The site on this lysozyme inhibitor LprI-like N-terminal domain-containing protein poses a problem of mixed chemistry. Methionine, leucine and aromatic side chains lie beside acidic residues and loops with exposed backbone, so a binder has to cover a greasy surface without stranding the polar groups around it. The structures and binding effects described here all come from computation, and none has been measured.

Target sequence: MKTAILTAAMVLAMPAFAFSQDKCYDDAKDQAALNECADAAFKKSDMKLNELYKQIEARLNDDADAKKLLIQAQRDWVKFRDAECSFQTAEAAGGSMMPMLVAQCMDSLAQARVKDFEGYLNCEEGDMSCPVPAAN

The starting design is a helical minibinder of 83 residues: GFPFLEKILGLIFFLLRKMERDGPPSEPQLDDVADAIEIFEQHLAKKAPSMTEEERREFEEQLAEARRRFEAARRRAEAARRQ

The two are predicted to dock like this:
Amino acid sequence: MKTAILTAAMVLAMPAFAFSQDKCYDDAKDQAALNECADAAFKKSDMKLNELYKQIEARLNDDADAKKLLIQAQRDWVKFRDAECSFQTAEAAGGSMMPMLVAQCMDSLAQARVKDFEGYLNCEEGDMSCPVPAAN
Amino acid sequence: GFPFLEKILGLIFFLLRKMERDGPPSEPQLDDVADAIEIFEQHLAKKAPSMTEEERREFEEQLAEARRRFEAARRRAEAARRQ
């Protein structure tokens, strides 16, 4: 009985978490404004990702083969991001909320990739899985 | 679970709360909620065969509440236009 109640409550709790990100959502009056909030959040995470990419690329200046692998991995990741977010949001086709959902999906994936790149830039000494050399 | 249905339902109630907090709802605000309800209904029907009776009942109860609050918001907007 307690487990079933908790399951039902968790099904209904999602709405507040989805829109608790910041003041932009709180101030938005309609769906068009919510779409703009989500777009701005994605552009911010995308900008951060591009900054980290440039730092990683610079650390690979003496390793042309590794740089080539980085370039290809990131191009494939962008294709994945776009395809995955098209897939995740297809059920909202024709709805005014679709641009918000796409931007939220892309922002979520970009933030996860930012964490990957931050990890690459800050590997522990001796980490054999680290693809990026230390700064010096 | 049903993360898409949960997200759209959350959006519906988020928009309803804004309309209930502010003055008379605008036509764009009403259109946004109607659109979200329509999307939710379409996908609830698609997912219903894969739901337990309890899950379906809970989604349908929430939809009924959302529709009731939406109709109340529409009436407030109509009353404001008559003034």
């Amino acid at each position: 009985m307690k487990t079933a109640i908790l399951t039902a409550a968790m099904v209904l709790a999602m709405p507040a978490f989805a829109f608790s990100q910041d003041k932009c959502y709180d101030d938005a009056k309609d769906q068009a404004a919510l779409n703009e909030c989500a777009d701005a959040a994605f552009k911010k995470s995308d900008m951060k990702l591009n900054e980290l990419y440039k730092q990683i690329e610079a650390r690979l200046n003496d390793d042309a083969d590794a740089k080539k692998l980085l370039i290809q991995a990131q191009r494939d990741w962008v294709k994945f991001r776009d395809a995955e977010c098209s897939f995740q949001t297809a059920e909202a086709a024709g709805g005014s909320m679709m641009p918000m959902l796409v931007a939220q999906c892309m922002d979520s994936l970009a933030q996860a990739r930012v964490k990957d790149f931050e990890g690459y830039l800050n590997c522990e000494e001796g980490d054999m899985s680290c693809p990026v050399p230390a700064a010096n | 679970g049903f993360p898409f249905l949960e997200k759209i339902l959350g959006l519906i109630f988020f928009l309803l709360r804004k309309m209930e907090r502010d003055g008379p709802p605008s036509e764009p605000q009403l259109d946004d909620v109607a659109d979200a309800i329509e999307i939710f209904e379409q996908h609830l029907a698609k997912k219903a065969p894969s739901m337990t009776e309890e899950e379906r009942r809970e989604f349908e109860e929430q939809l009924a509440e959302a529709r009731r609050r939406f109709e109340a918001a529409r009436r407030r907007a109509e009353a404001a236009r008559r003034q």

Its first two helices face the target. Every mutation is on the binder, and each variant is built from and compared with the working design, meaning the best design up to that point.

The first variant changes leucine 11 to alanine, where the leucine rests against the target's Phe19, Met97 and Met100. Predicted binding is severely impaired, and no bound arrangement can be assigned with confidence. Alanine probably reaches too little of this hydrophobic cluster, leaving a gap in the interface. Leu11 stays.

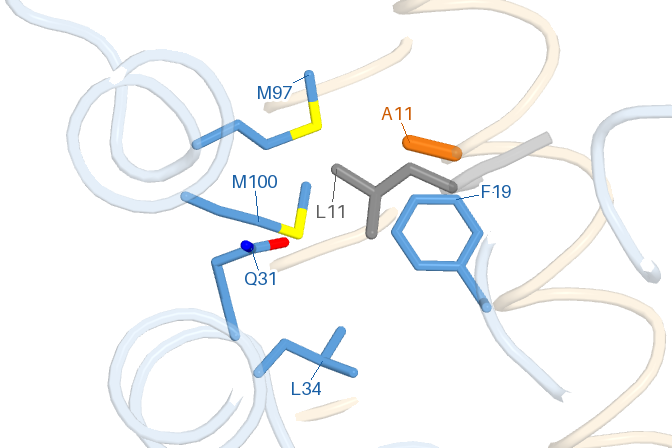
Leucine 11 to alanine beside target Phe19, Met97 and Met100, with the old side chain in gray, the new one in orange and target residues in blue. These views use one predicted model apiece and draw its polar contacts as dashes; the discussion ignores those that don't recur across predictions.

The next pairs leucine 9 to histidine with aspartate 35 to leucine. Leu9 has no consistent partner, while Asp35 hydrogen-bonds to both the backbone and side chain of target Ser96. Carrying these mutations, the binder is expected to bind far worse than the working design, and its placement is uncertain. Leucine cannot replace those hydrogen bonds, a plausible cause, although the histidine may contribute.

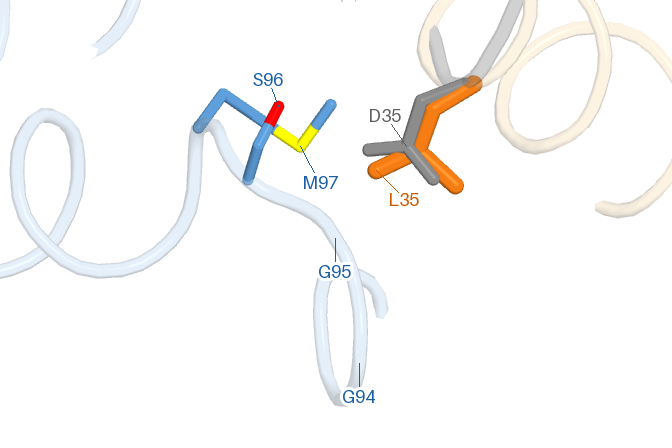
Aspartate 35 to leucine, overlaid on the earlier design's pose, near target Gly95, Ser96 and Met97.

Glycine 10 to tyrosine puts a ring at a position that only grazes target Phe19. This variant is predicted to be a much weaker binder than the working design, with no reliable docking geometry. The first helix may pass too close to the target here to accommodate a large side chain.

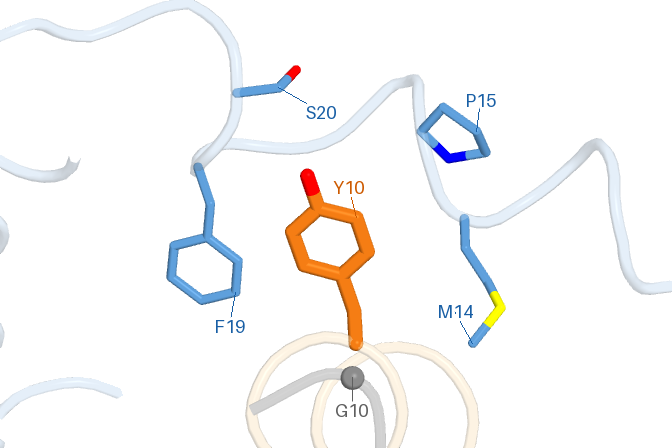
Glycine 10 to tyrosine among target Met14, Pro15, Phe19 and Ser20.

Phenylalanine 14 to asparagine replaces a ring that lies against target Phe19 and Leu34. In modelled binding, the variant is heavily impaired, and its contacts cannot be read reliably. A small polar amide is presumably a poor substitute for a broad nonpolar face between those residues.

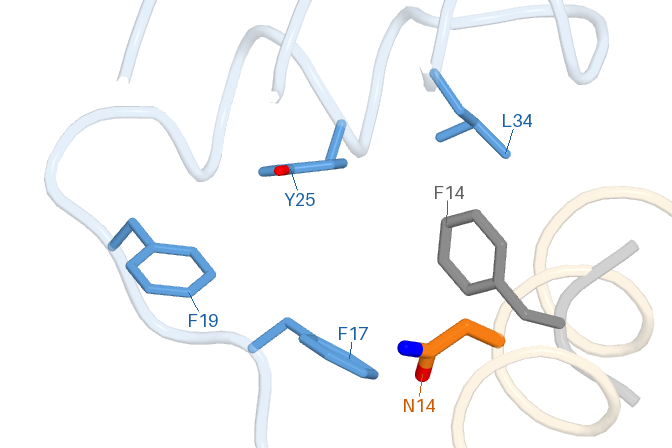
Phenylalanine 14 to asparagine with target Phe17, Phe19, Tyr25 and Leu34.

Lysine 18 to tyrosine comes with alanine 36 to threonine. Lys18 hydrogen-bonds to the backbone of target Tyr25, Asp26 and Ala28 and leans on that alanine, whereas Ala36 just brushes target Met97. With both mutations, the binder is computed to bind far worse and has no well-defined position. An ammonium group can serve several carbonyls at once, as a tyrosine hydroxyl cannot, which may explain the loss, though the threonine's share is unknown.

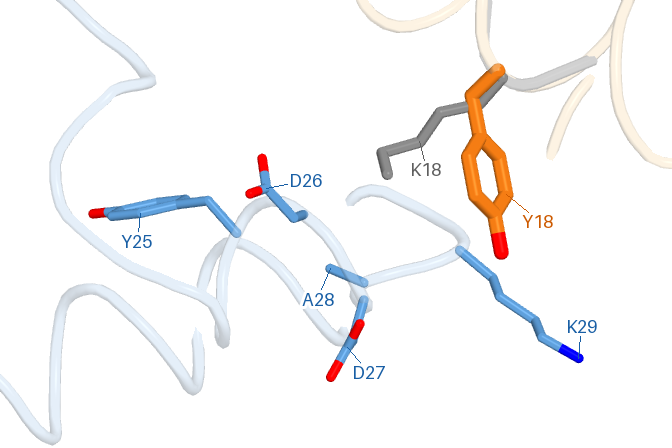
Lysine 18 to tyrosine, superposed on the earlier design's pose, beside target Tyr25, Asp26 and Ala28.

Phenylalanine 4 to leucine alters a residue early in the first helix that sits against target Glu91 and Ala92. The Leu4 variant is predicted to be a stronger binder and becomes the working design. Leucine keeps the contact with Glu91 and gives up the one with Ala92. It may fit this edge more easily than a rigid ring, but the contacts alone do not explain the gain.

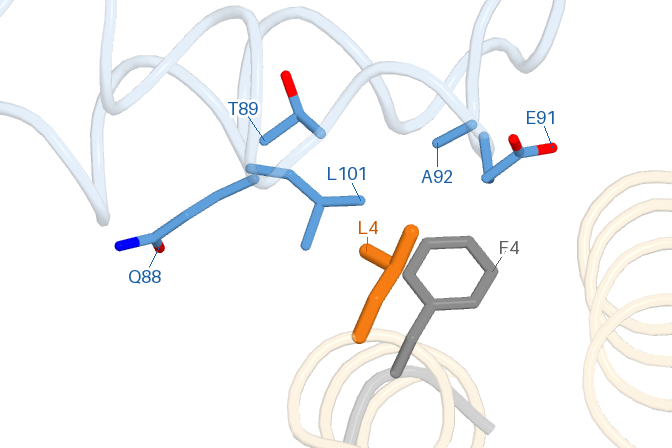
Phenylalanine 4 to leucine near target Thr89, Glu91 and Ala92.

Leucine 4 to histidine and leucine 11 to threonine make two contacts more polar, the first with target Glu91 and the second with target Phe19, Met97 and Met100. Computed binding is greatly impaired, leaving no trustworthy complex. Given the earlier alanine result, a short side chain at position 11 could account for this without any effect from the histidine.

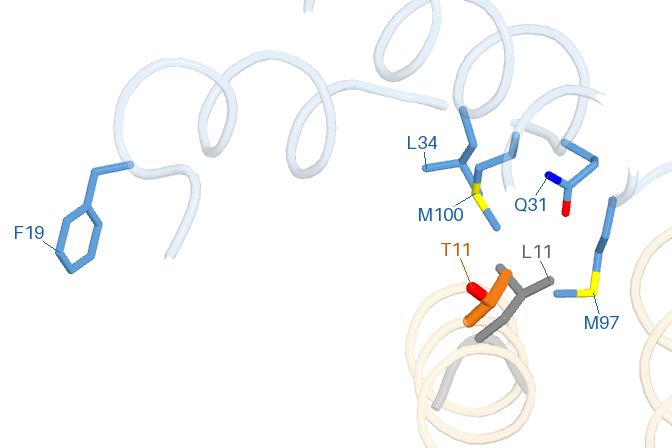
Leucine 11 to threonine facing target Phe19, Met97 and Met100.

Another variant combines leucine 11 to proline, at the same hydrophobic cluster, with arginine 17 to phenylalanine, where the arginine skims target Met14. Carrying the pair, the binder is predicted to bind much worse, and where it would sit is unclear. Proline likely both removes packing and distorts the first helix, so little can be concluded about the phenylalanine.

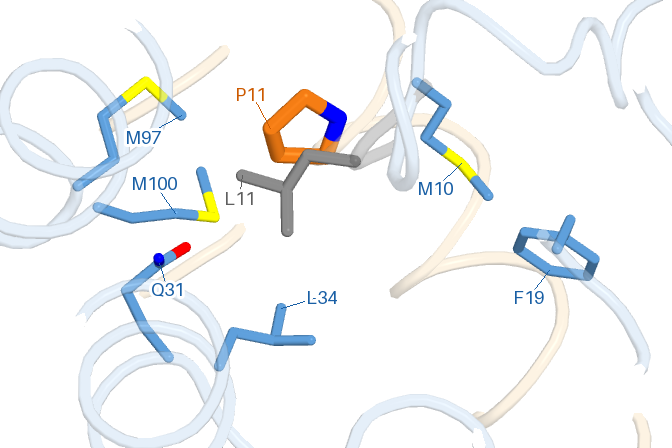
Leucine 11 to proline with target Phe19, Leu34, Met97 and Met100.

Isoleucine 8 to alanine and alanine 36 to proline affect residues in faint contact with target Leu101 and Met97, respectively. This variant is modelled as a far weaker binder, without a dependable bound structure. Proline could disturb the second helix right beside the binder's Asp35, and trimming Ile8 could loosen local packing, but the two effects cannot be separated.

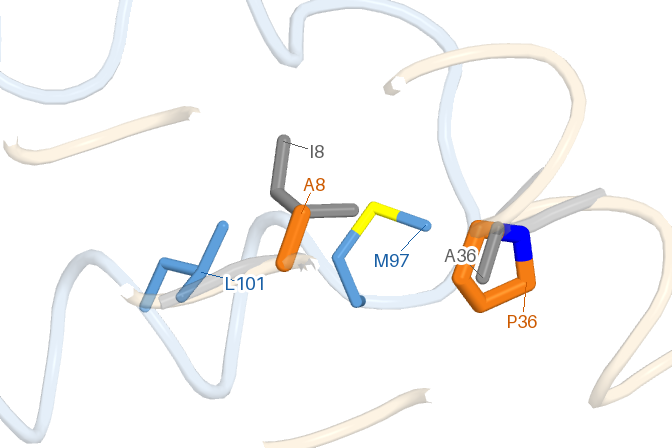
Isoleucine 8 to alanine and alanine 36 to proline, placed on the earlier design's pose, with target Met97 and Leu101.

Lysine 7 to methionine is joined by isoleucine 8 to leucine. Lys7 lies along target Leu101, which Ile8 only just reaches. Expected binding is sharply impaired, and the complex is poorly defined. Both replacements look compatible with a leucine neighbour, so the contacts offer no clear explanation.

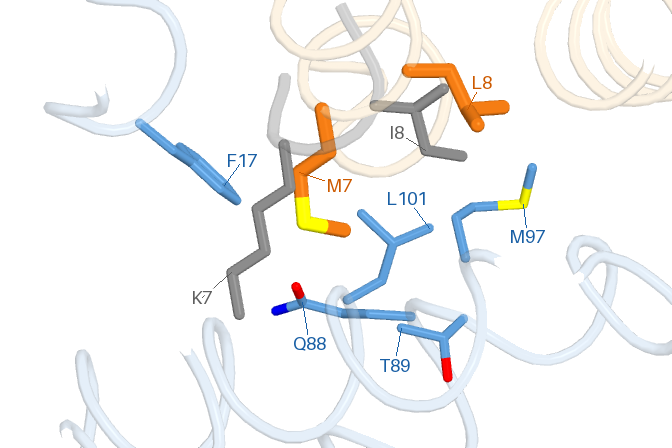
Lysine 7 to methionine and isoleucine 8 to leucine near target Phe17, Met97 and Leu101.

Glutamate 6 to alanine accompanies leucine 11 to alanine. Glu6 has a glancing contact with target Phe17, and Leu11 occupies the target's Phe19, Met97 and Met100 cluster. So mutated, the binder is expected to bind far worse, again with no settled placement. The alanine at position 11 does as much alone, and removing the acid evidently does not compensate.

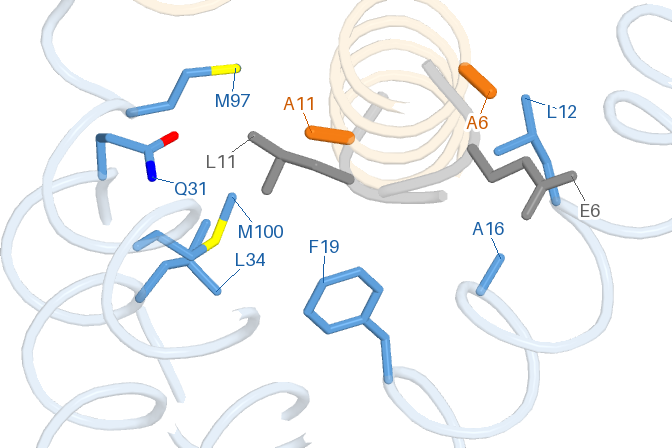
Leucine 11 to alanine and glutamate 6 to alanine with target Ala16, Phe19, Met97 and Met100.

Glutamate 6 to glycine removes the side chain that brushes target Phe17. In predicted binding this variant is about the same as the working design, which keeps Glu6. Glycine makes no lasting contact with the target, suggesting that the glutamate's light touch is worth little.

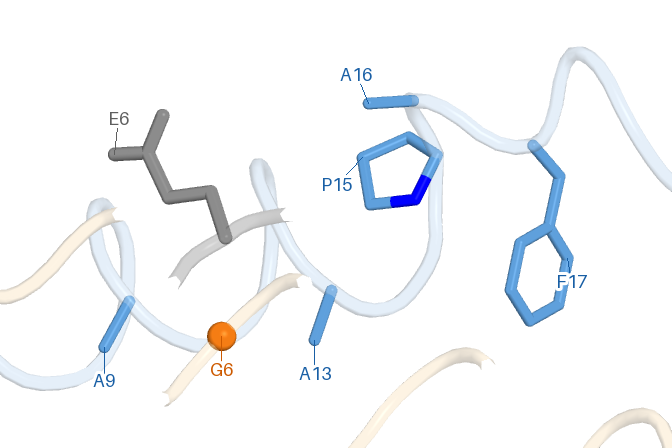
Glutamate 6 to glycine near target Pro15, Ala16 and Phe17.

Leucine 4 to valine and isoleucine 8 to valine shorten one residue resting on target Glu91 and another at the fringe of target Leu101. Binding is strongly impaired in the prediction, which yields no credible arrangement. Valine has less reach than either residue and is a modest helix former, so either mutation, or both, may be responsible.

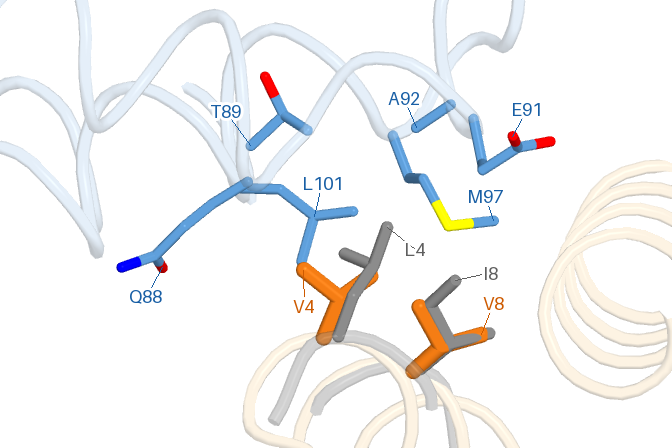
Leucine 4 to valine and isoleucine 8 to valine beside target Glu91, Met97 and Leu101.

Leucine 4 to lysine is paired with glycine 10 to leucine. Leu4 meets target Glu91, and Gly10 now lies just within reach of target Pro15, Phe17 and Phe19. With these mutations, the binder is modelled to bind much worse and cannot be placed securely. Crowding at position 10 would agree with the tyrosine result, although the lysine's own effect is not isolated.

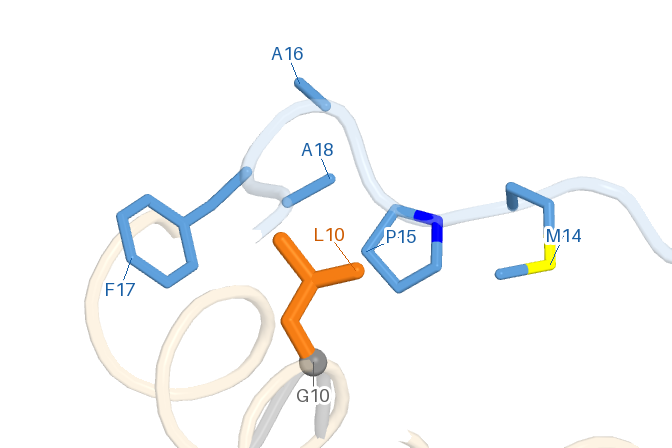
Glycine 10 to leucine, overlaid on the earlier design's pose, against target Met14, Pro15 and Phe17.

Leucine 11 to isoleucine preserves the size and hydrophobicity of the side chain facing target Phe19, Met97 and Met100. The Ile11 variant is computed to be a far weaker binder, with no interface certain enough to inspect. Shape appears to matter here, since branching next to the backbone shifts bulk away from the tip that enters the cluster.

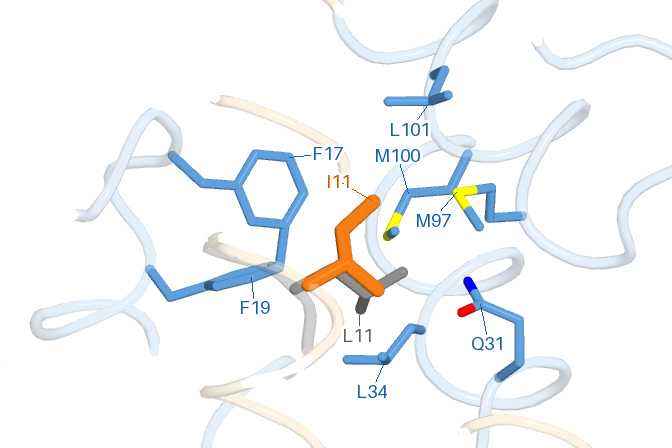
Leucine 11 to isoleucine among target Phe19, Leu34, Met97 and Met100.

Glutamate 6 to arginine comes with proline 28 to valine. Glu6 grazes target Phe17, and Pro28, early in the second helix, has no regular target partner. Predicted binding is improved, and both mutations join Leu4 in the working design. Val28 settles against target Asp30, Arg6 holds no steady contact, and the binder's Asp32 is again close to the like-charged Asp30, as in the starting design. The added packing may help, as may a more positive charge near an acidic site, but neither mutation can be credited alone.

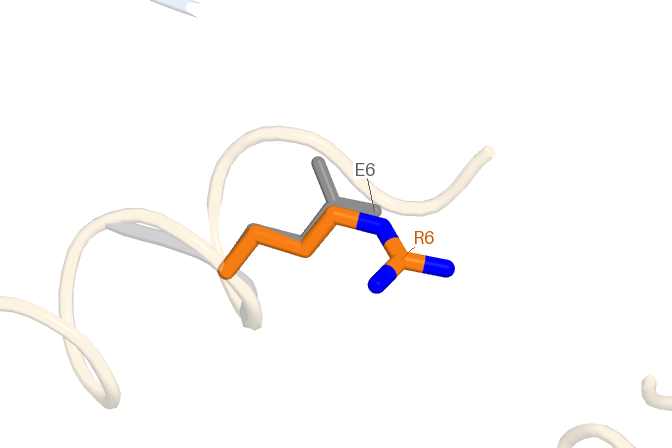
Glutamate 6 to arginine, with the old binder laid onto the new pose and no target residue near enough to draw.

Leucine 11 to serine is combined with histidine 43 to asparagine. Leu11 now touches target Gln31 as well as Phe19, Met97 and Met100, and His43 leans on target Glu91. Carrying both, the binder is predicted to bind far worse than the working design. Ser11 retains only Met97, while Asn43 stays against Glu91 and hydrogen-bonds to its backbone. Elsewhere, binder Ile8 and Leu15 pick up target Met97 and Leu34, respectively, binder Lys47 forms a salt bridge with Glu91, and binder Ile39 loses Met97. The new contacts apparently cannot repay the loss of the leucine.

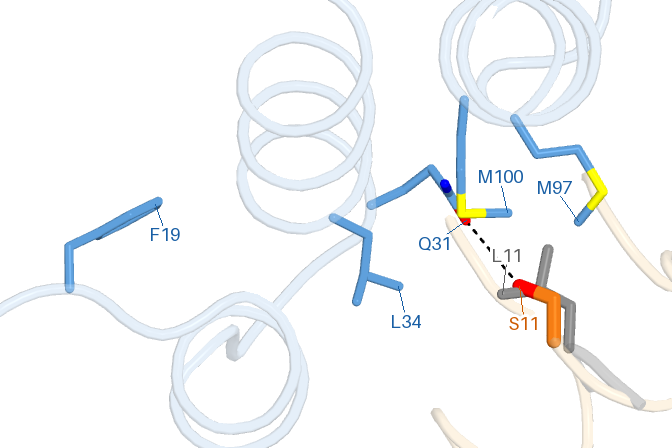
Leucine 11 to serine with target Phe19, Gln31, Met97 and Met100.

Histidine 43 to glycine is paired with glutamine 62 to glutamate. His43 rests on target Glu91, and Gln62, in the third helix, has no persistent contact. This variant is expected to be a stronger binder and becomes the working design. Gly43 has no stable partner, Glu62 lightly touches target Ala4, and binder Lys47 forms a salt bridge with Glu91. Removing the histidine may give that lysine room, though the bridge also appears with asparagine at 43, and the glutamate's contribution remains open.

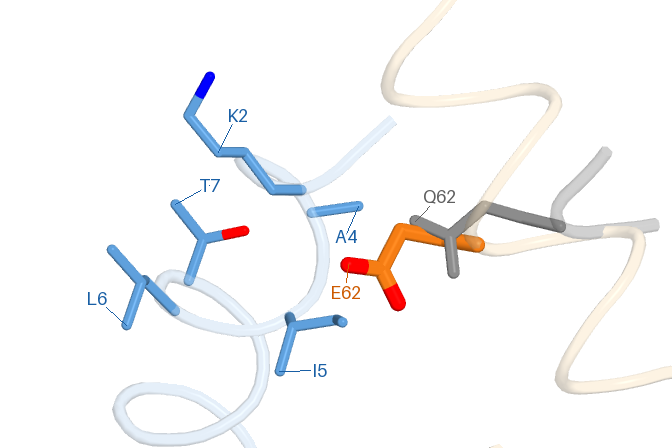
Glutamine 62 to glutamate near target Lys2, Ala4 and Ile5.

That variant is the best overall, with a confidently modelled interface and far better predicted binding than the start. It carries phenylalanine 4 to leucine, glutamate 6 to arginine, proline 28 to valine, histidine 43 to glycine and glutamine 62 to glutamate.

Final sequence: GFPLLRKILGLIFFLLRKMERDGPPSEVQLDDVADAIEIFEQGLAKKAPSMTEEERREFEEELAEARRRFEAARRRAEAARRQ

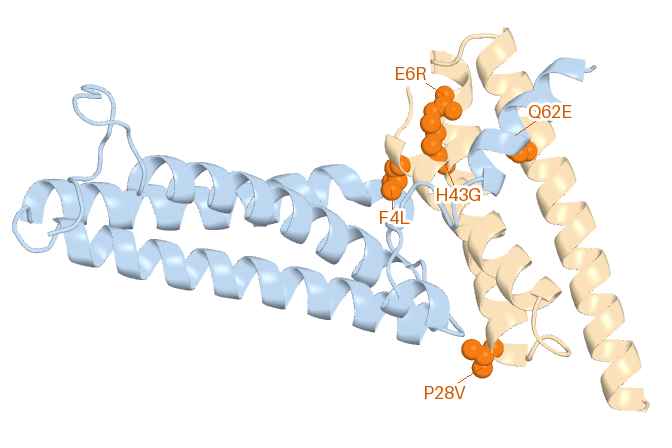
The whole final complex, with the target in pale blue, the binder in pale orange and side chains that differ from the start as orange spheres.

Against this target, the predictions favor a closely fitted hydrophobic centre on the binder's first helix. The evidence is firmest for leucine at 11, against target Gln31, Met97 and Met100, followed by phenylalanine at 14, against target Phe19, Tyr25 and Leu34. Glycine suits position 10, and leucine is preferred to phenylalanine at 4, beside target Thr89 and Glu91. In the final model, binder Lys7, Arg17, Val28 and Ile39 extend the packing to target Leu101, Leu12, Asp30 and Met97, respectively.

Around that centre, the favored design supplies polar partners: Lys18 for the target backbone at Tyr25, Asp26 and Ala28, Asp35 for target Ser96, Gln29 and Asp32 for the target backbone at Lys29 and Gln31, and Lys47 for the charge of target Glu91. Support for these comes from paired mutations or modelled contacts alone. Binder position 6 tolerates change, and 43 can do without its histidine. The predictions argue against shortening or reshaping Leu11, putting a small polar residue at 14 or adding bulk at 10, and, less directly, against prolines within the contact helices, changes to Ile8, and giving up the hydrogen bonds at 18 and 35.